# Mutating a nanobody against the RNA polymerase beta subunit

The target was the DNA-directed RNA polymerase beta subunit (140 kD subunit) from Enterobacterales, possibly a single domain of it.

Target sequence: MRMLKCYLANNRDGHFVTAEEAMNAPGQVWSCASCGCRLVLHAGSAGDPAWFEHDQHTVSTSVLMQCAWLDPEVKAEARHRKLRSIIGGLDTPVTVLSWYCVWCGNHYQEDKRCVPCGTGIYSIEDTDAGNP

Starting nanobody, numbered sequentially along the chain: AVQLQASGGGFVQPGGSLRLSCAASGFTGNTFADGWFRQAPGKEREFVSYITSLGNNTYYADSVKGRFTISRDNSKNTVYLQMNSLRAEDTATYYCAKIGFGFNADRAEEYNYWGQGTQVTVSS

Computed backbone of the complex, before any changes:
């Protein structure tokens, strides 16, 4: 299943850890803050920061389908197929991009950049906006 | 100091309902999930339910699915377990717990913090 690159994880003590911080503590175990999937740390390369990959066999497919780091193209394709079945297929609804920053809890729209954080790498698509 | 306070247990007839509460205090870190476990005399502690902090995703043991509902009130820093259609086999001490580390949140040994438990007795 296609998952986004993840830049934020839980450690075993219940604290958020960035992928860059995790590079300083190799050999520890990391989990996804949304689905609990085990994360594999990847070192960055020139121009690319360190990141976490979902080790998808550590949780069920149904758990991954609820994950906030599920690739939005997977959700969009499912939504597009549903709408085609309902409305006869020629119109795609216009979607306003909505974001939620997991680090600070900020909800925002349009550009994927949380103002308090100054970055979008801790933000996820805010599907069904207003859900607490 | 980190504390979890479980309450709401009691005696109830089969088919009855109870609502357990778990109030948390003293936490400074993030939590992945809050869980409920139970232990009957002479048995191993078993998973009942957990709820995730991000997305409020809920999970249940097969033995309680459809009868129990886990929920959270963040304004009170409290997690609830609504237990309906109670049966004699639900008799146990119920423990709430918190885990900051996600996979295997249905395993008691993965949980970092535990409440003292509250007794639920279902008898005719």
């Amino acid at each position: 299943m296609r998952m986004l690159k993840c830049y934020l994880a839980n450690n075993r003590d219940g604290h958020f850890v960035t992928a860059e911080e995790a590079m300083n503590a190799p050999g520890q175990v990391w989990s996804c803050a949304s689905c609990g999937c085990r994360l594999v740390l990847h070192a960055g390369s020139a121009g690319d920061p360190a990141w976490f990959e979902h080790d998808q066999h550590t949780v069920s497919t149904s758990v991954l389908m609820q994950c906030a780091w599920l690739d939005p193209e997977v959700k969009a394709e499912a939504r597009h197929r549903k709408l085609r079945s309902i409305i006869g297929g020629l119109d795609t609804p216009v979607t306003v991009l909505s974001w939620y920053c997991v680090w600070c809890g900020n909800h925002y729209q349009e550009d994927k950049r949380c103002v308090p954080c100054g970055t979008g790498i801790y933000s996820i698509e805010d599907t069904d906006a207003g859900n607490p | 100091a980190v504390q979890l306070q479980a309450s709401g247990g009691g005696f109830v007839q089969p088919g009855g309902s109870l609502r357990l509460s778990c109030a948390a205090s003293g936490f400074t870190g993030n939590t992945f999930a809050d869980g409920w476990f139970r232990q009957a005399p002479g048995k191993e502690r078993e998973f009942v339910s957990y709820i995730t902090s991000l997305g409020n995703n809920t999970y249940y043991a097969d033995s309680v699915k459809g009868r129990f509902t886990i929920s959270r009130d963040n304004s009170k820093n409290t997690v609830y377990l609504q237990m309906n259609s109670l049966r004699a086999e639900d008799t146990a001490t119920y423990y709430c717990a918190k885990i900051g580390f996600g996979f295997n949140a249905d395993r008691a040994e993965e949980y970092n913090y535990w409440g003292q438990g509250t007794q639920v007795t279902v008898s005719s």

All structures and binding changes described here were predicted by computer, and none was measured in the laboratory.

Design 1. F103H changed a residue in the binder's CDR3 loop that rested against target Val29 and Arg38. The variant was predicted to bind worse and was dropped, leaving the starting nanobody as the running best. No reliable binding geometry emerged, so the contacts of His103 were unknown. A small, rigid, polar ring may have been a poor match for this patch.

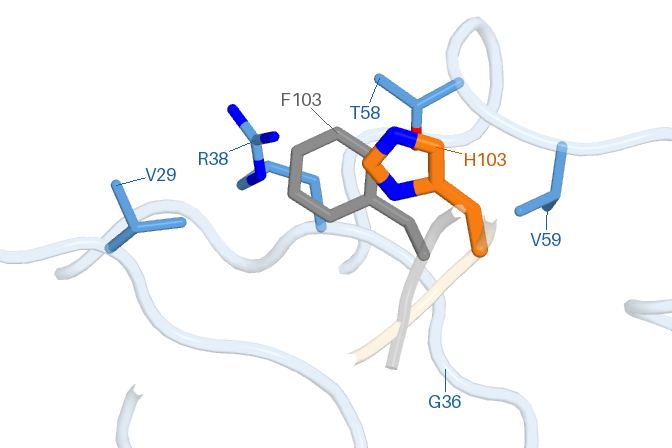
F103H near target Val29, Gly36 and Arg38, with the old side chain in gray, the new one in orange and target residues in blue. The close-ups each come from a single predicted structure, whose polar contacts are dashed; the text follows the consensus of the predictions, so the two can differ.

Design 2. F101Y added a hydroxyl to a CDR3 ring that lay against target Asn11, Arg12, Val29, Trp30 and Ser31. Predicted binding was weaker than in the running best, and Phe101 stayed. The variant could not be placed on the target with confidence. One possibility was that this closely surrounded site offered the hydroxyl neither room nor a hydrogen-bond partner.

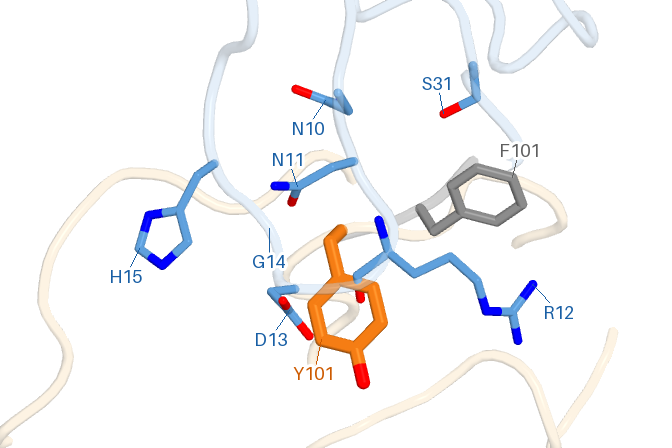
F101Y overlaid on the earlier design's pose, near target Asn10, Asn11, Arg12 and Ser31.

Design 3. L54W enlarged a CDR2 residue that touched target Ala33, Ser34, Trp69, Tyr100 and Val102. The binder carrying it was predicted to underperform the running best and was set aside. Its position on the target was uncertain. Both side chains suit hydrophobic surroundings, so the likelier difficulty was fitting a broad indole into the space occupied by leucine.

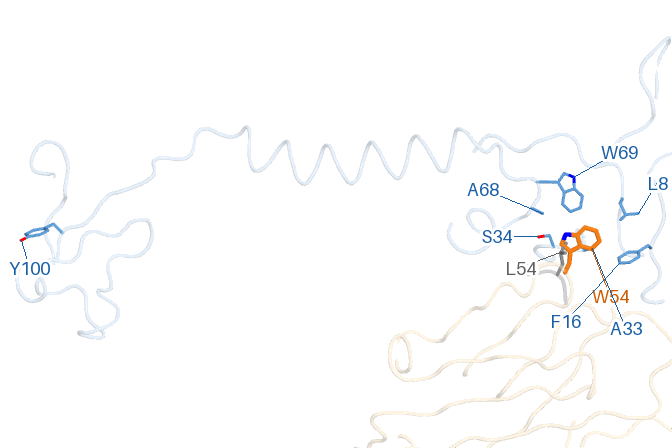
L54W among target Phe16, Ala33, Ser34, Trp69 and Tyr100.

Design 4. T31Y+N57H altered binder Thr31 in CDR1, which had no consistent contact with the target, and Asn57 in CDR2, which leaned on target Gln66. Modelled binding moved downward relative to the running best, and neither mutation was kept. There was no trustworthy complex to inspect. Either new ring might have disturbed the fit, and their effects could not be separated.

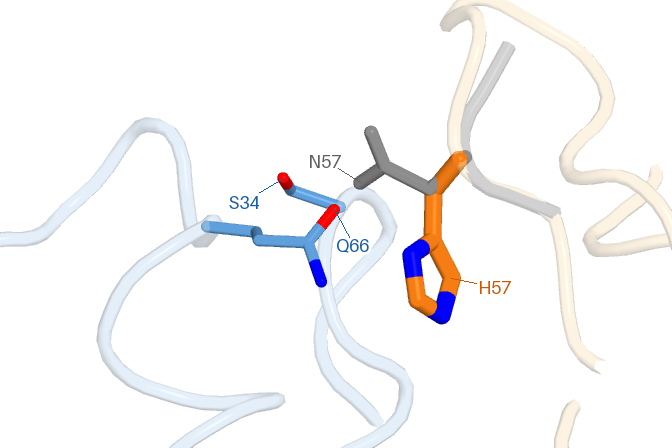
N57H overlaid on the earlier design's pose, beside target Ser34 and Gln66.

Design 5. G55D put an acidic side chain on a CDR2 glycine that made no stable contact with the target. This variant was a keeper, predicted to bind better, and became the running best. Asp55 lay against target Ser34 and formed a hydrogen bond with it. The gain plausibly came from giving an unused position a short hydrogen-bond acceptor within reach of a polar partner.

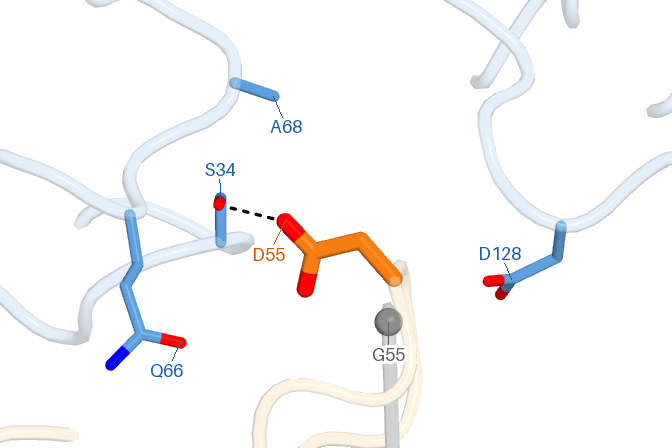
G55D with target Ser34, Gln66, Ala68 and Asp128.

Design 6. N57Y replaced the binder asparagine that, in the running best, both touched target Gln66 and hydrogen-bonded to its backbone. Computed binding was far weaker, so Asn57 was retained. The contacts of Tyr57 could not be established. A ring probably could not reproduce the small amide's approach to the backbone, a reading also consistent with the design containing His57.

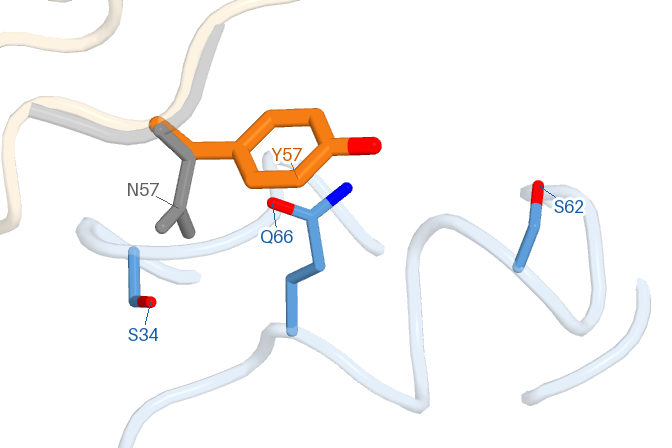
N57Y overlaid on the earlier design's pose, near target Ser34, Ser62 and Gln66.

Design 7. L54I moved the branch point of the CDR2 side chain that now sat against target Ala33, Ser34, Trp69, Val102 and Ile124. With this mutation, the binder was predicted to outperform the running best, and L54I was carried forward alongside G55D. Ile54 touched the same target residues, so the contacts alone did not explain the gain. Isoleucine branches closer to the backbone and may have fitted this largely hydrophobic patch more snugly without adding volume.

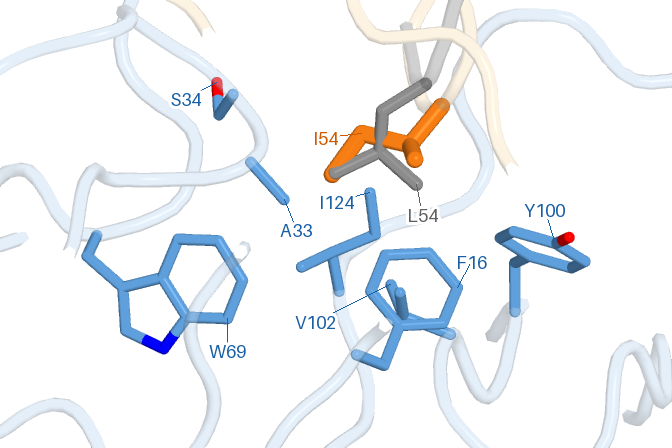
L54I among target Ala33, Ser34, Trp69, Val102 and Ile124.

Design 8. Y50F+T52I removed the hydroxyls from two CDR2 positions, where Tyr50 grazed target Val63 and Thr52 just reached target Ser34. Predicted binding fell sharply relative to the running best, and the pair was discarded. The new side chains could not be reliably located against the target. Such faint original contacts did not account for the loss, although either hydroxyl might have helped support the binder's own loop structure.

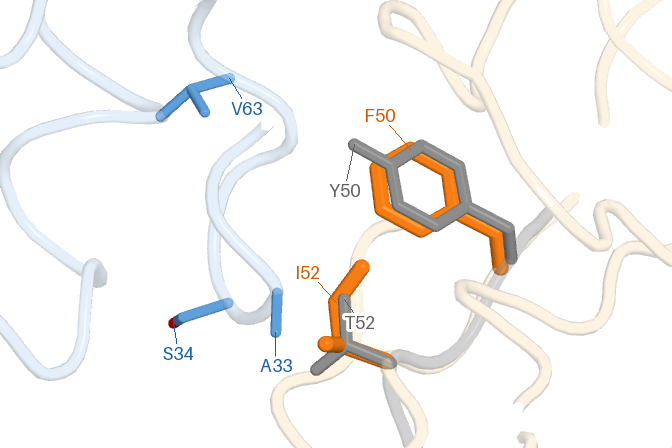
Y50F+T52I near target Ala33, Ser34 and Val63.

Design 9. F101M substituted a flexible chain for the CDR3 ring that contacted target Asn10, Asn11, Arg12, Val29, Trp30 and Ser31. The variant was expected to bind worse than the running best and was dropped. Met101 kept these partners except Asn10. Elsewhere, binder Ile54 gained target Phe16, while binder Phe103 lost target Val29, Ser31 and Cys37. This suggested that the rigid phenyl ring both filled its own site and helped position the rest of the loop.

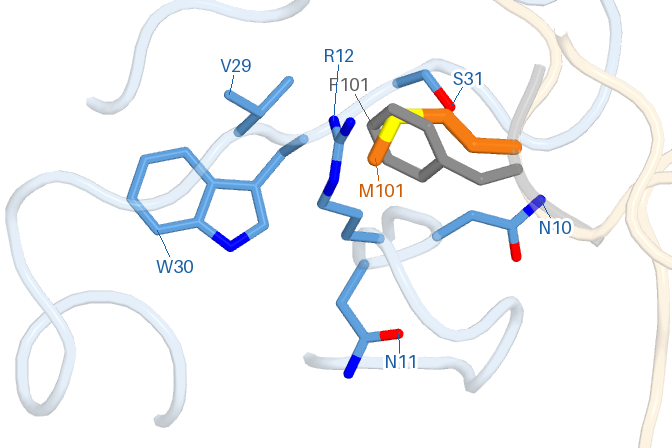
F101M among target Asn10, Asn11, Arg12, Val29, Trp30 and Ser31.

Design 10. I54Y introduced a phenol ring where the binder's isoleucine met target Ala33, Ser34, Trp69, Val102 and Ile124. The modelled association was much weaker than in the running best, and Ile54 remained. No dependable bound arrangement was found. Taken with L54W, the result suggested that this patch accommodated compact aliphatic side chains more readily than large aromatic ones.

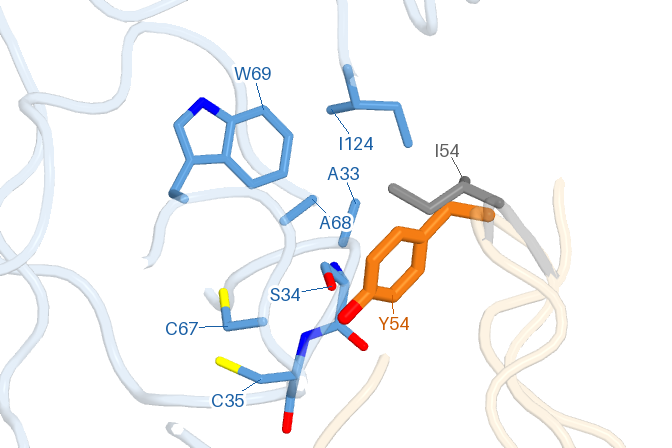
I54Y overlaid on the earlier design's pose, near target Ala33, Ser34, Trp69 and Ile124.

Design 11. G29L added a hydrophobic side chain to a CDR1 glycine that only brushed target Gly14 and His15. The resulting binder roughly matched the running best in predicted binding, and the mutation was not adopted. Leu29 made only glancing contact with target Asp13, Gly14 and His15. This fairly polar stretch apparently gave leucine little surface to bury itself against.

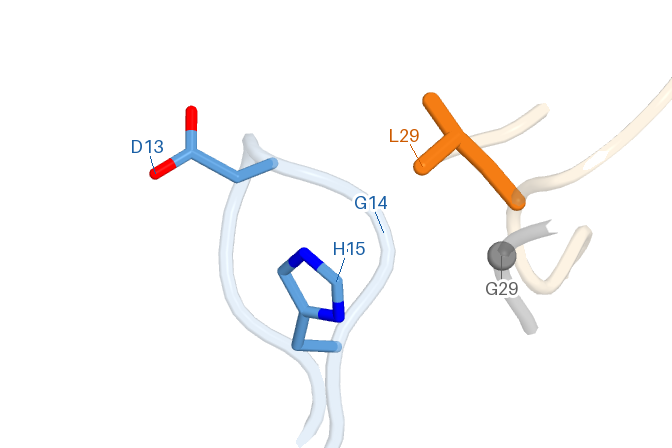
G29L beside target Asp13, Gly14 and His15.

Design 12. N30M+F32W changed two CDR1 residues. Binder Asn30 touched target Phe16 and shared a backbone-to-backbone hydrogen bond with target Gly14, while binder Phe32 covered target Ala33, Cys35 and Gly36. Computed binding moved steeply downward from the running best, and both mutations were rejected. The complex was too uncertain to assign new contacts. Tryptophan may have crowded its site, or methionine may have shifted the loop, but neither was tried alone.

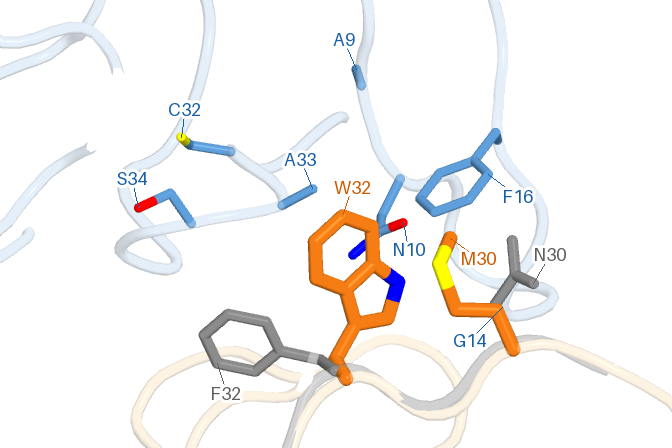
N30M+F32W overlaid on the earlier design's pose, near target Gly14, Phe16, Cys32 and Ala33.

Design 13. Y50D placed a short, charged side chain where the binder's tyrosine lightly touched target Val63. This variant was dropped, with predicted binding far worse than that of the running best. It yielded no convincing placement on the target, and the slight Val63 contact again offered little explanation. Tyr50 may have had a structural role within the nanobody, which would also fit the result of Y50F+T52I.

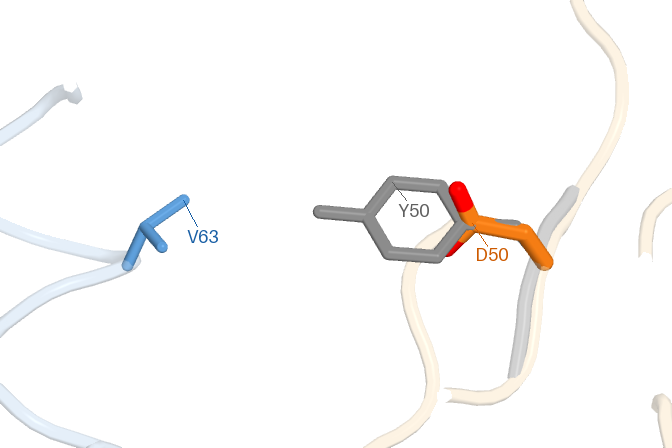
Y50D overlaid on the earlier design's pose, beside target Val63.

Design 14. N30V+F101Y replaced binder Asn30, which touched target Phe16 and bonded through its backbone to Gly14, and binder Phe101, which lay against target Asn10 to Arg12 and Val29 to Ser31. Binding was predicted to be weaker than in the running best, so neither mutation went forward. Val30 still met target Phe16 but lacked the hydrogen bond. Tyr101 no longer reached target Asn10 or Trp30, and binder Phe103 lost target Cys37. The earlier result for F101Y alone made tyrosine a likely contributor, while the share due to N30V remained unclear.

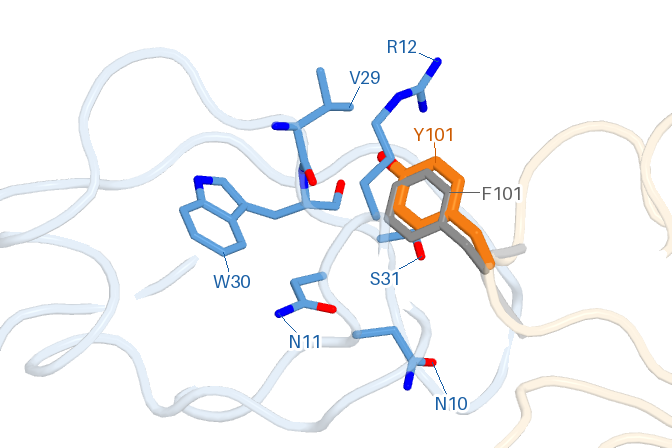
F101Y among target Asn10, Asn11, Arg12, Val29, Trp30 and Ser31.

Design 15. G100V+F103Q altered CDR3 on both sides of Phe101. Binder Gly100 skimmed target Asn10 and Gly14, while binder Phe103 rested on target Val29, Ser31, Cys37 and Arg38. The binder carrying this pair outperformed the running best in predicted binding, and both mutations were kept. Val100 made a backbone hydrogen bond to target Asn10 and pressed against Asp13. Gln103 exchanged the ring's packing for a hydrogen bond to the backbone of target Gly36, and binder Asn57 stopped packing against target Gln66. Valine may have stiffened the loop, and flexible glutamine may have reached a partner that histidine could not, but neither mutation could be credited alone.

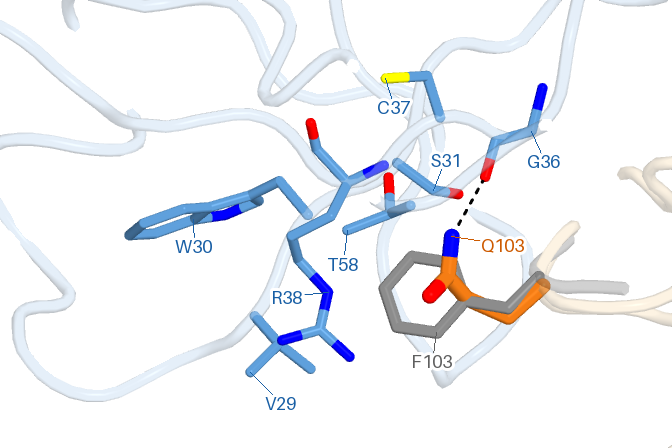
F103Q near target Val29, Ser31, Gly36, Cys37 and Arg38.

The best design overall was design 15, which carried L54I+G55D+G100V+F103Q. It was predicted to bind far better than the starting nanobody, with moderate confidence in the modelled interface.

Final sequence: AVQLQASGGGFVQPGGSLRLSCAASGFTGNTFADGWFRQAPGKEREFVSYITSIDNNTYYADSVKGRFTISRDNSKNTVYLQMNSLRAEDTATYYCAKIVFGQNADRAEEYNYWGQGTQVTVSS

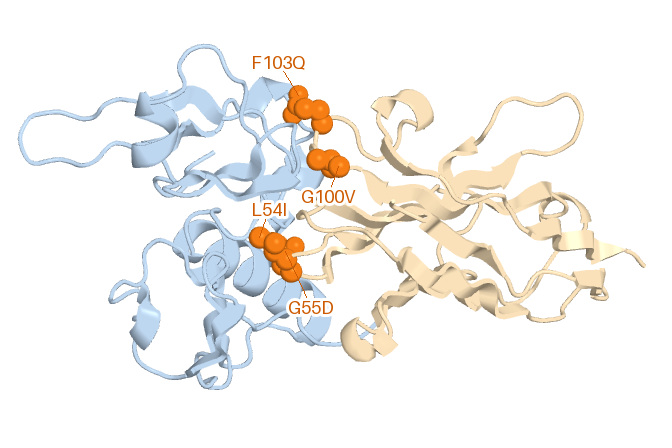
The whole final complex, with the target in pale blue, the binder in pale orange and the side chains that differ from the start as orange spheres.

Against this target, the predictions favored closely fitted hydrophobic side chains in all three binder loops. Position 54 did best with isoleucine, which finally lay against target Phe16, Ala33, Ser34, Trp69, Val102 and Ile124. Position 101 preferred a plain phenyl ring against target Asn11, Arg12 and Val29 to Ser31. Binder Phe32 covered target Ala33 to Gly36, and binder Tyr59 touched target Gln66, although neither position was varied on its own.

Around these contacts, the favored design made hydrogen bonds. Its polar side chains Asp55, Asn57 and Gln103 reached target Ser34, the Gln66 backbone and the Gly36 backbone, respectively, while the backbones of binder Asn30 and Val100 engaged target Gly14 and Asn10. Val100 and Gln103 were supported only as a pair.

The predictions argued against large aromatic residues at binder position 54, tyrosine at 57, tyrosine or methionine at 101, histidine at 103, and the combinations T31Y+N57H, Y50F+T52I and N30M+F32W. They also favored leaving binder Tyr50 in place despite its slight contact, and offered no reward for leucine at position 29. Overall, they favored keeping hydrophobic contacts compact and adding hydrogen bonds where a target partner lay within reach.